Interviewer: The target is a UspA domain-containing protein from Rhodocyclales: MCQATDNRGNHMLNSPATENLSSDTESHPLRLLIPVDATDATSHAIDYAIRRAQAGSAVKVSLLYVIEPVNSWEVLKFRTRQEIGEHFQQRSEIFLDEAAKALAAAGIASQRHCRQDETVHGILAFAEEHACDEIVVPETKSCSIFSCGLASKLAKESPGIPVVQIREDGRPLH

The starting design is a 76-residue minibinder: SLEEKVERAYEIIKEILKENGKELKEEEVKELLRKYAGDPKEAFNIISIKLSYDAGIDLTAEIKRELVKAMEILLQ

This is the structural model for those sequences.
Amino acid sequence: MCQATDNRGNHMLNSPATENLSSDTESHPLRLLIPVDATDATSHAIDYAIRRAQAGSAVKVSLLYVIEPVNSWEVLKFRTRQEIGEHFQQRSEIFLDEAAKALAAAGIASQRHCRQDETVHGILAFAEEHACDEIVVPETKSCSIFSCGLASKLAKESPGIPVVQIREDGRPLH
Amino acid sequence: SLEEKVERAYEIIKEILKENGKELKEEEVKELLRKYAGDPKEAFNIISIKLSYDAGIDLTAEIKRELVKAMEILLQ
């Protein structure tokens, strides 16, 4: 299900973002992991990516939507596995596409990814597998219903990948 | 109070239904909001699936964000 996203950068014609990258870094972009959810919180992380690009980094973003298992009987009783899968696939595509379009409008290259996992594990495993340089999440006081507690859990369990907490204006906490 | 939060959250859901020309049983929705008031992520899952498959609403990003606002009321 999650593997239907176009994580092959469906054409090298992500040109606006690629052109920005080519001017500053020859061999290694700054690889940001931005976990995506069904709220506006992602826009703050996108602002951070824009700030890093404006500061001169060759930025490349991995957008990751983590689909967690549904355990409530109200869903499992009334919905087939296929219906549940379709619902979460549609949700992930909507918000991944929206985030990717925002980054493209700012000239920043991105790839969309979807994983079925527990959220903290899914983010850390992805970050390690894809050699991400930073994991970008909202600061605790501006978290969504999906991201409360996320920054502290990631920081505690990260194997050394920096977890950057973002204010509502996209500026990092120190 | 919980009942005040449920009423306020339900008003958002009612508006979503109205704007899309659809209906759900009010007491059914409120009972779900009460039951899952302590788990707003799961409340979001349950209500969004109900809006999609029971009411037949095509859930846009805007509708999902409005539903998040309803779930955030439960946390206040």

Designer: Every structure and binding effect we discuss is a computed prediction, not a measurement.

Interviewer: Does the variant with S1G and E72D weaken or strengthen association with the target?

Designer: It is predicted to weaken it greatly. The binder's Glu72, in helix 4, only grazes target Ile145, whereas Asp72 hydrogen-bonds to that residue's backbone and to target Ser144. Elsewhere, binder Glu42 loses a hydrogen bond to target Ser72. Position 1 makes no lasting contact either way, and this pair alone cannot tell us which replacement hurts.

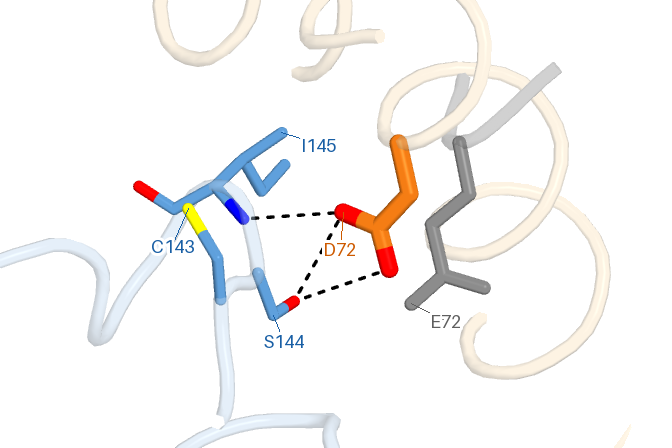
E72D beside target Cys143, Ser144 and Ile145, with the old side chain gray, the new one orange and target residues blue. Each close-up shows one of several predicted models, with close polar atoms joined by dashes; the text follows the consensus of the predictions, so the two can differ.

Interviewer: True or false: relative to the starting design, E72D alone would favor binding.

Designer: False; it is predicted to disfavor binding strongly. Asp72 forms the same new bonds, but binder Glu42 again loses its bond, and binder Val68 leaves target Thr39. Perhaps the shorter side chain engages this target loop at the expense of the fit elsewhere.

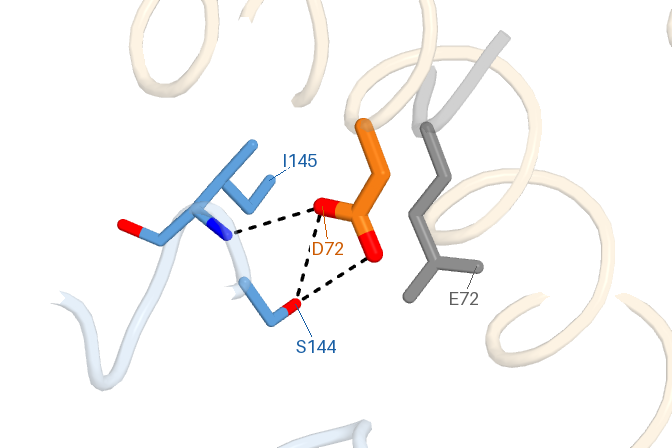
E72D with target Ser144 and Ile145.

Interviewer: What is your best estimate: does S1G alone strengthen, weaken or preserve binding?

Designer: It weakens it greatly, by this estimate. Neither serine nor glycine at the binder's N-terminus holds on to the target, and the only change is that binder Ile46 gains contact with target Val75. The contacts don't explain this result.

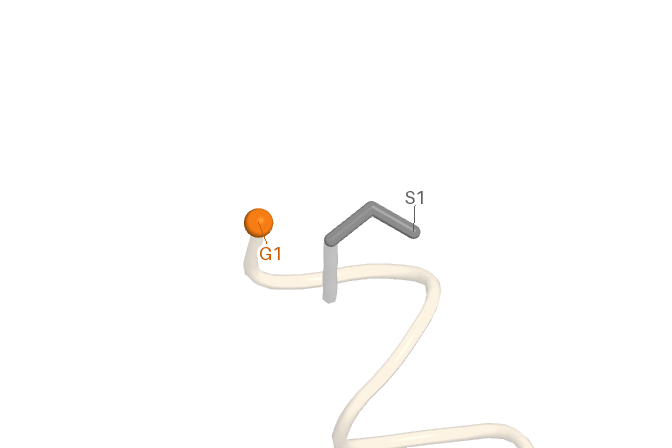
S1G, with no target residue near enough to draw.

Interviewer: Does S48P weaken or strengthen the association?

Designer: It weakens it severely in the prediction. The binder's Ser48, in helix 3, hydrogen-bonds to target His87 and Arg91. With proline, no reliable bound arrangement emerges. Proline lacks both the hydroxyl and a backbone amide hydrogen, so it probably removes those bonds and disturbs the helix.

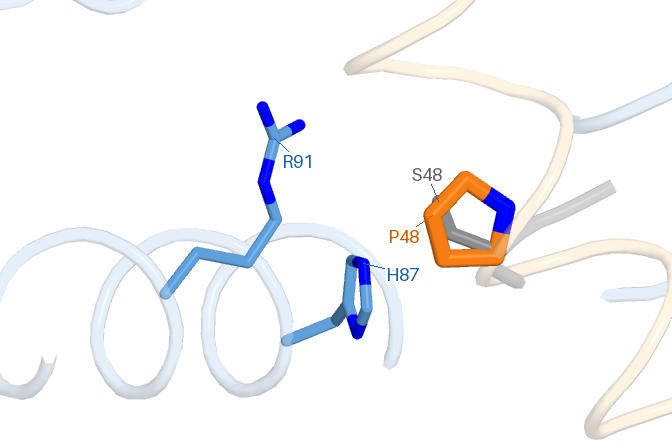
S48P with target His87 and Arg91.

Interviewer: True or false: L32K with E72L would favor binding.

Designer: False; predicted binding is far worse, and the binder cannot be placed with confidence. Its Leu32, in helix 2, originally rests against target Glu74, while its Glu72 skims target Ile145. Lysine near glutamate looks attractive, but leucine may also support the binder's fold. Either replacement could be responsible.

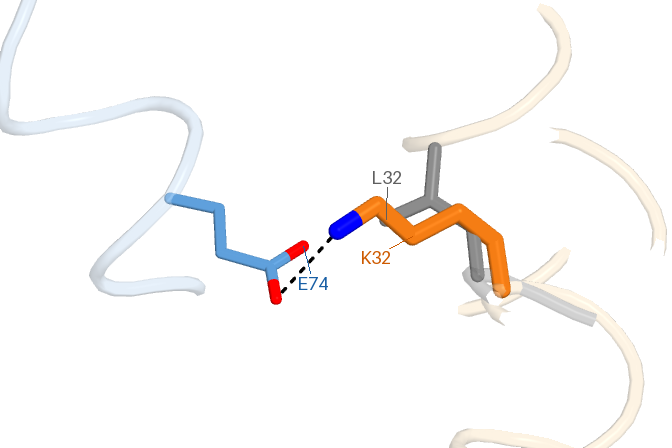
L32K with target Glu74.

Interviewer: Could you estimate whether L59F strengthens, weakens or preserves binding?

Designer: It weakens it greatly, by this estimate. Leu59, in a binder loop, only brushes target His87, Gln90 and Ile94. Phenylalanine packs against target His87, Arg91 and Ile94, but binder Tyr36, Ile46 and Ala61 lose their contacts with target Ser72, Glu74 and Phe95, respectively. The larger ring may shift how the binder sits.

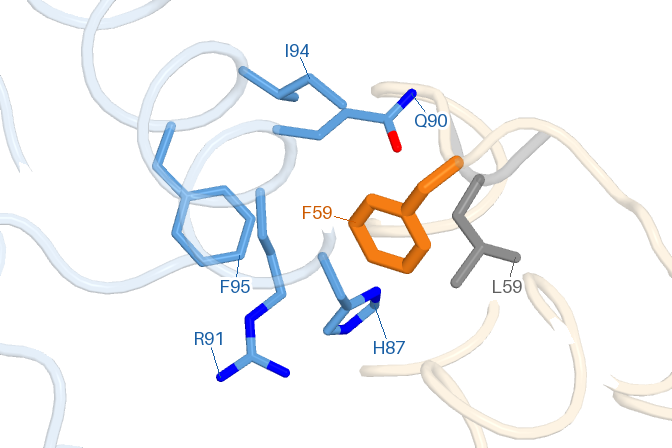
L59F with target His87, Gln90, Arg91, Ile94 and Phe95.

Interviewer: Does K41N with Y53W weaken or strengthen the association?

Designer: The pair is predicted to weaken it sharply, leaving no trustworthy complex. In the binder's helix 3, Lys41 forms a salt bridge with target Glu68 and touches Phe146, while binder Tyr53 lies against target Arg79 and Glu83. Asparagine gives up the charge and tryptophan may crowd its site, but their effects aren't separated. The starting sequence remains the working design.

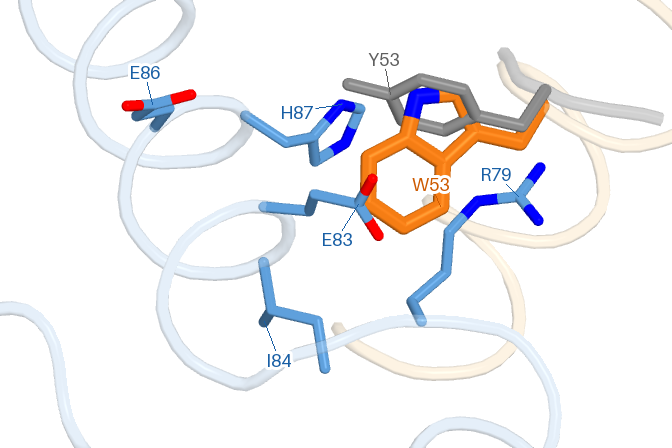
Y53W with target Arg79, Glu83, Ile84, Glu86 and His87.

Interviewer: True or false: relative to the working design, L75R would favor binding.

Designer: True, as predicted, and it is carried forward. Leu75, near the end of the binder's helix 4, hardly reaches target Ile145. Arginine lies against that residue and hydrogen-bonds to the backbone of target Cys143. Binder Glu72 also settles against target Ser144 and Ile145, bonding to the latter's backbone. Arginine's long stem and polar tip seem to suit a loop offering both a nonpolar side chain and exposed backbone.

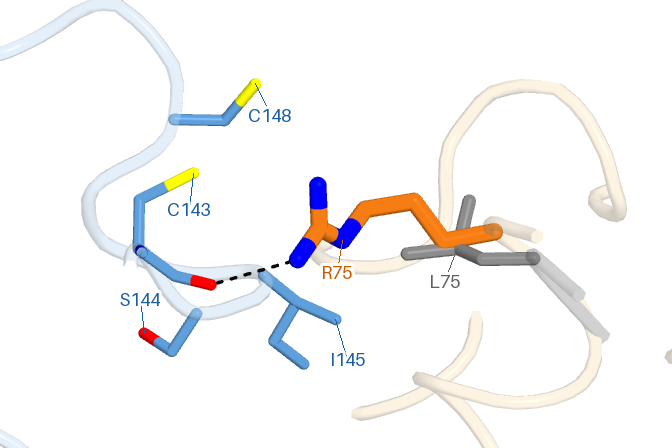
L75R with target Cys143, Ser144, Ile145 and Cys148.

Interviewer: Would you estimate that L32K with V68N strengthens, weakens or preserves binding?

Designer: It weakens it greatly, by this estimate, and the binder's placement becomes uncertain. In the working design, Leu32 meets target Glu74, and Val68 in helix 4 meets target Thr39. Both become polar, which may spoil their packing. L32K now appears in two poor variants, but alone in neither.

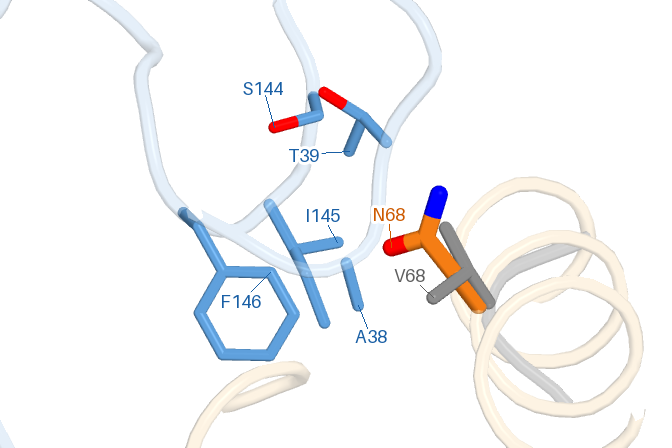
V68N with target Ala38, Thr39, Ser144, Ile145 and Phe146.

Interviewer: Does M71K weaken or strengthen the association?

Designer: It is expected to weaken it greatly. The binder's Met71, in helix 4, sits against target Ile145, and with lysine there is no dependable model of the complex. A charge is probably costly at this hydrophobic contact.

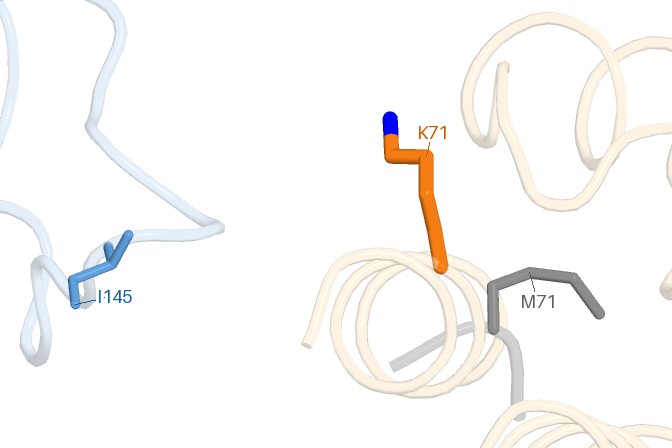
M71K with target Ile145.

Interviewer: True or false: S1G with K64Q would favor binding.

Designer: True; predicted binding improves, and both join Arg75 in the working design. Lys64, in the binder's helix 4, touches target Arg91 and Phe95; glutamine keeps only Phe95. Removing a positive charge beside an arginine may ease repulsion. Binder Gly1 still has no stable contact and was harmful alone in the starting design, but no variant isolates K64Q, so the gain belongs to the pair.

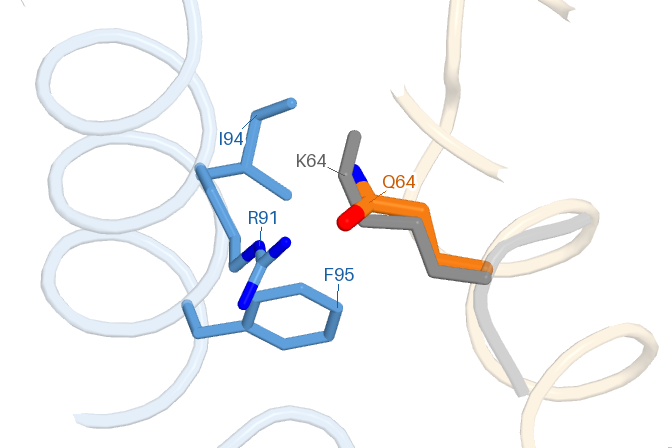
K64Q with target Arg91, Ile94 and Phe95.

Interviewer: What is your estimate for I49Y with Q64W: stronger, weaker or preserved binding?

Designer: Much weaker, by this estimate. In the binder's helix 3, Tyr49 keeps isoleucine's contacts with target Val75, Arg79 and His87 and adds a hydrogen bond to Arg79. Binder Trp64 reaches target His87 and Arg91 as well as Phe95. However, binder Ser48 loses its bond to Arg91, and helix 2 loses some packing on target Ser72 and Glu74. Together, the bulky rings may push other contacts apart.

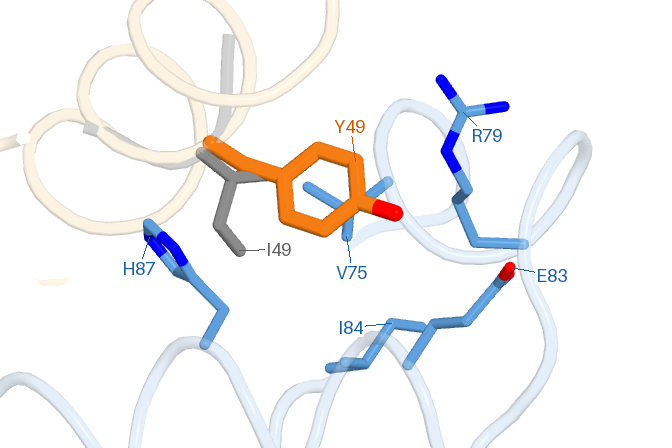
I49Y with target Val75, Arg79, Glu83, Ile84 and His87.

Interviewer: Does S48N weaken or strengthen the association?

Designer: It weakens it, in the prediction. Binder Asn48 keeps serine's bond to target His87 and touches Phe88, but drops the bond to target Arg91. Binder Phe44 and Asn45 lose hold of that arginine too. Taken with the proline result, this suggests a site suited to a small hydrogen-bonding side chain.

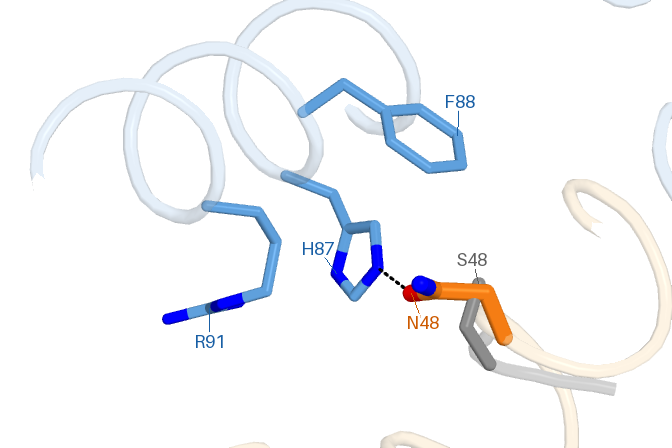
S48N with target His87, Phe88 and Arg91.

Interviewer: True or false: A61M would favor binding.

Designer: False; predicted binding is about the same, so alanine stays. Ala61, in the binder's helix 4, touches target Phe95, and methionine extends to target Ile94 and Glu98 as well. There seems to be room, but the added contact brings no clear benefit.

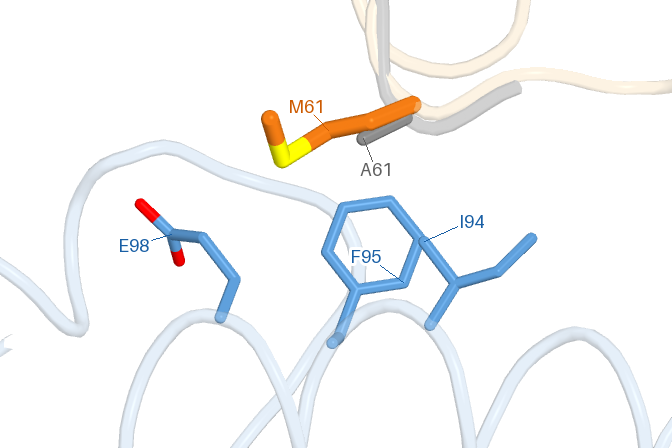
A61M with target Ile94, Phe95 and Glu98.

Interviewer: Could you estimate whether E42D strengthens, weakens or preserves binding?

Designer: It roughly preserves it, by this estimate, and is not adopted. Glu42, in the binder's helix 3, hydrogen-bonds to the side chain and backbone of target Ser72, while the shorter aspartate makes no lasting contact. Those bonds appear dispensable, so losing one probably doesn't explain the E72D result.

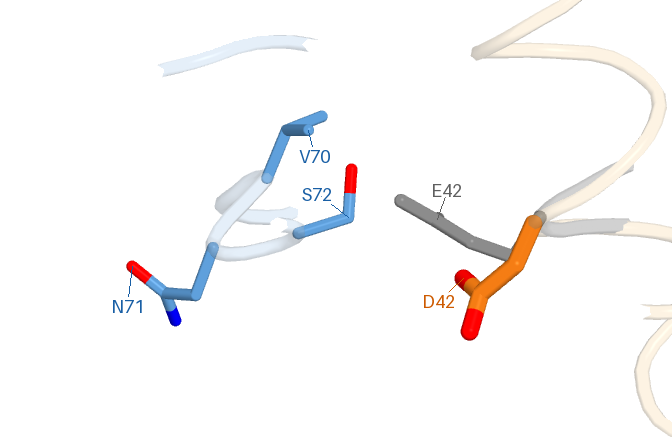
E42D with target Val70, Asn71 and Ser72.

Interviewer: Which design is best overall?

Designer: The one carrying S1G, K64Q and L75R, predicted to bind far better than the start, with a confidently modelled interface: GLEEKVERAYEIIKEILKENGKELKEEEVKELLRKYAGDPKEAFNIISIKLSYDAGIDLTAEIQRELVKAMEILRQ

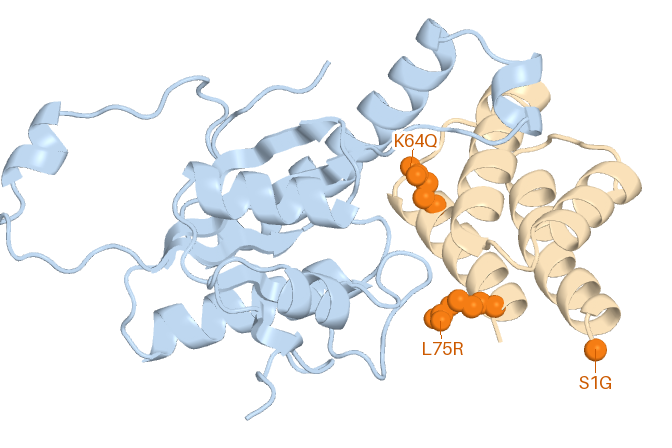
The final complex, with the target pale blue, the binder pale orange and the S1G, K64Q and L75R replacements as orange spheres.

Interviewer: What does this target want from a binder?

Designer: The predictions favor an interface carried by helices 3 and 4. In helix 3, small, polar Ser48 bonds to target His87 and Arg91, with binder Phe44, Asn45, Ile49 and Tyr53 packed nearby. Binder Lys41 and Asp54 pair with target Glu68 and Arg79, while helix 2 surrounds target Glu74 with Leu32, Lys35 and Tyr36.

In helix 4, they favor nonpolar Met71, glutamate over aspartate at 72, and arginine at 75, all facing the target's Cys143 to Ile145 loop. Neutral Gln64 against target Phe95 is favored together with binder Gly1. Binder positions 42 and 61 tolerate the replacements tried.

They disfavor proline or asparagine at 48, lysine at 71, phenylalanine at 59, and the pairs that put lysine at 32 or larger rings at 49, 53 or 64. Several of those variants gain contacts locally while losing others, so judge each replacement across the whole predicted interface.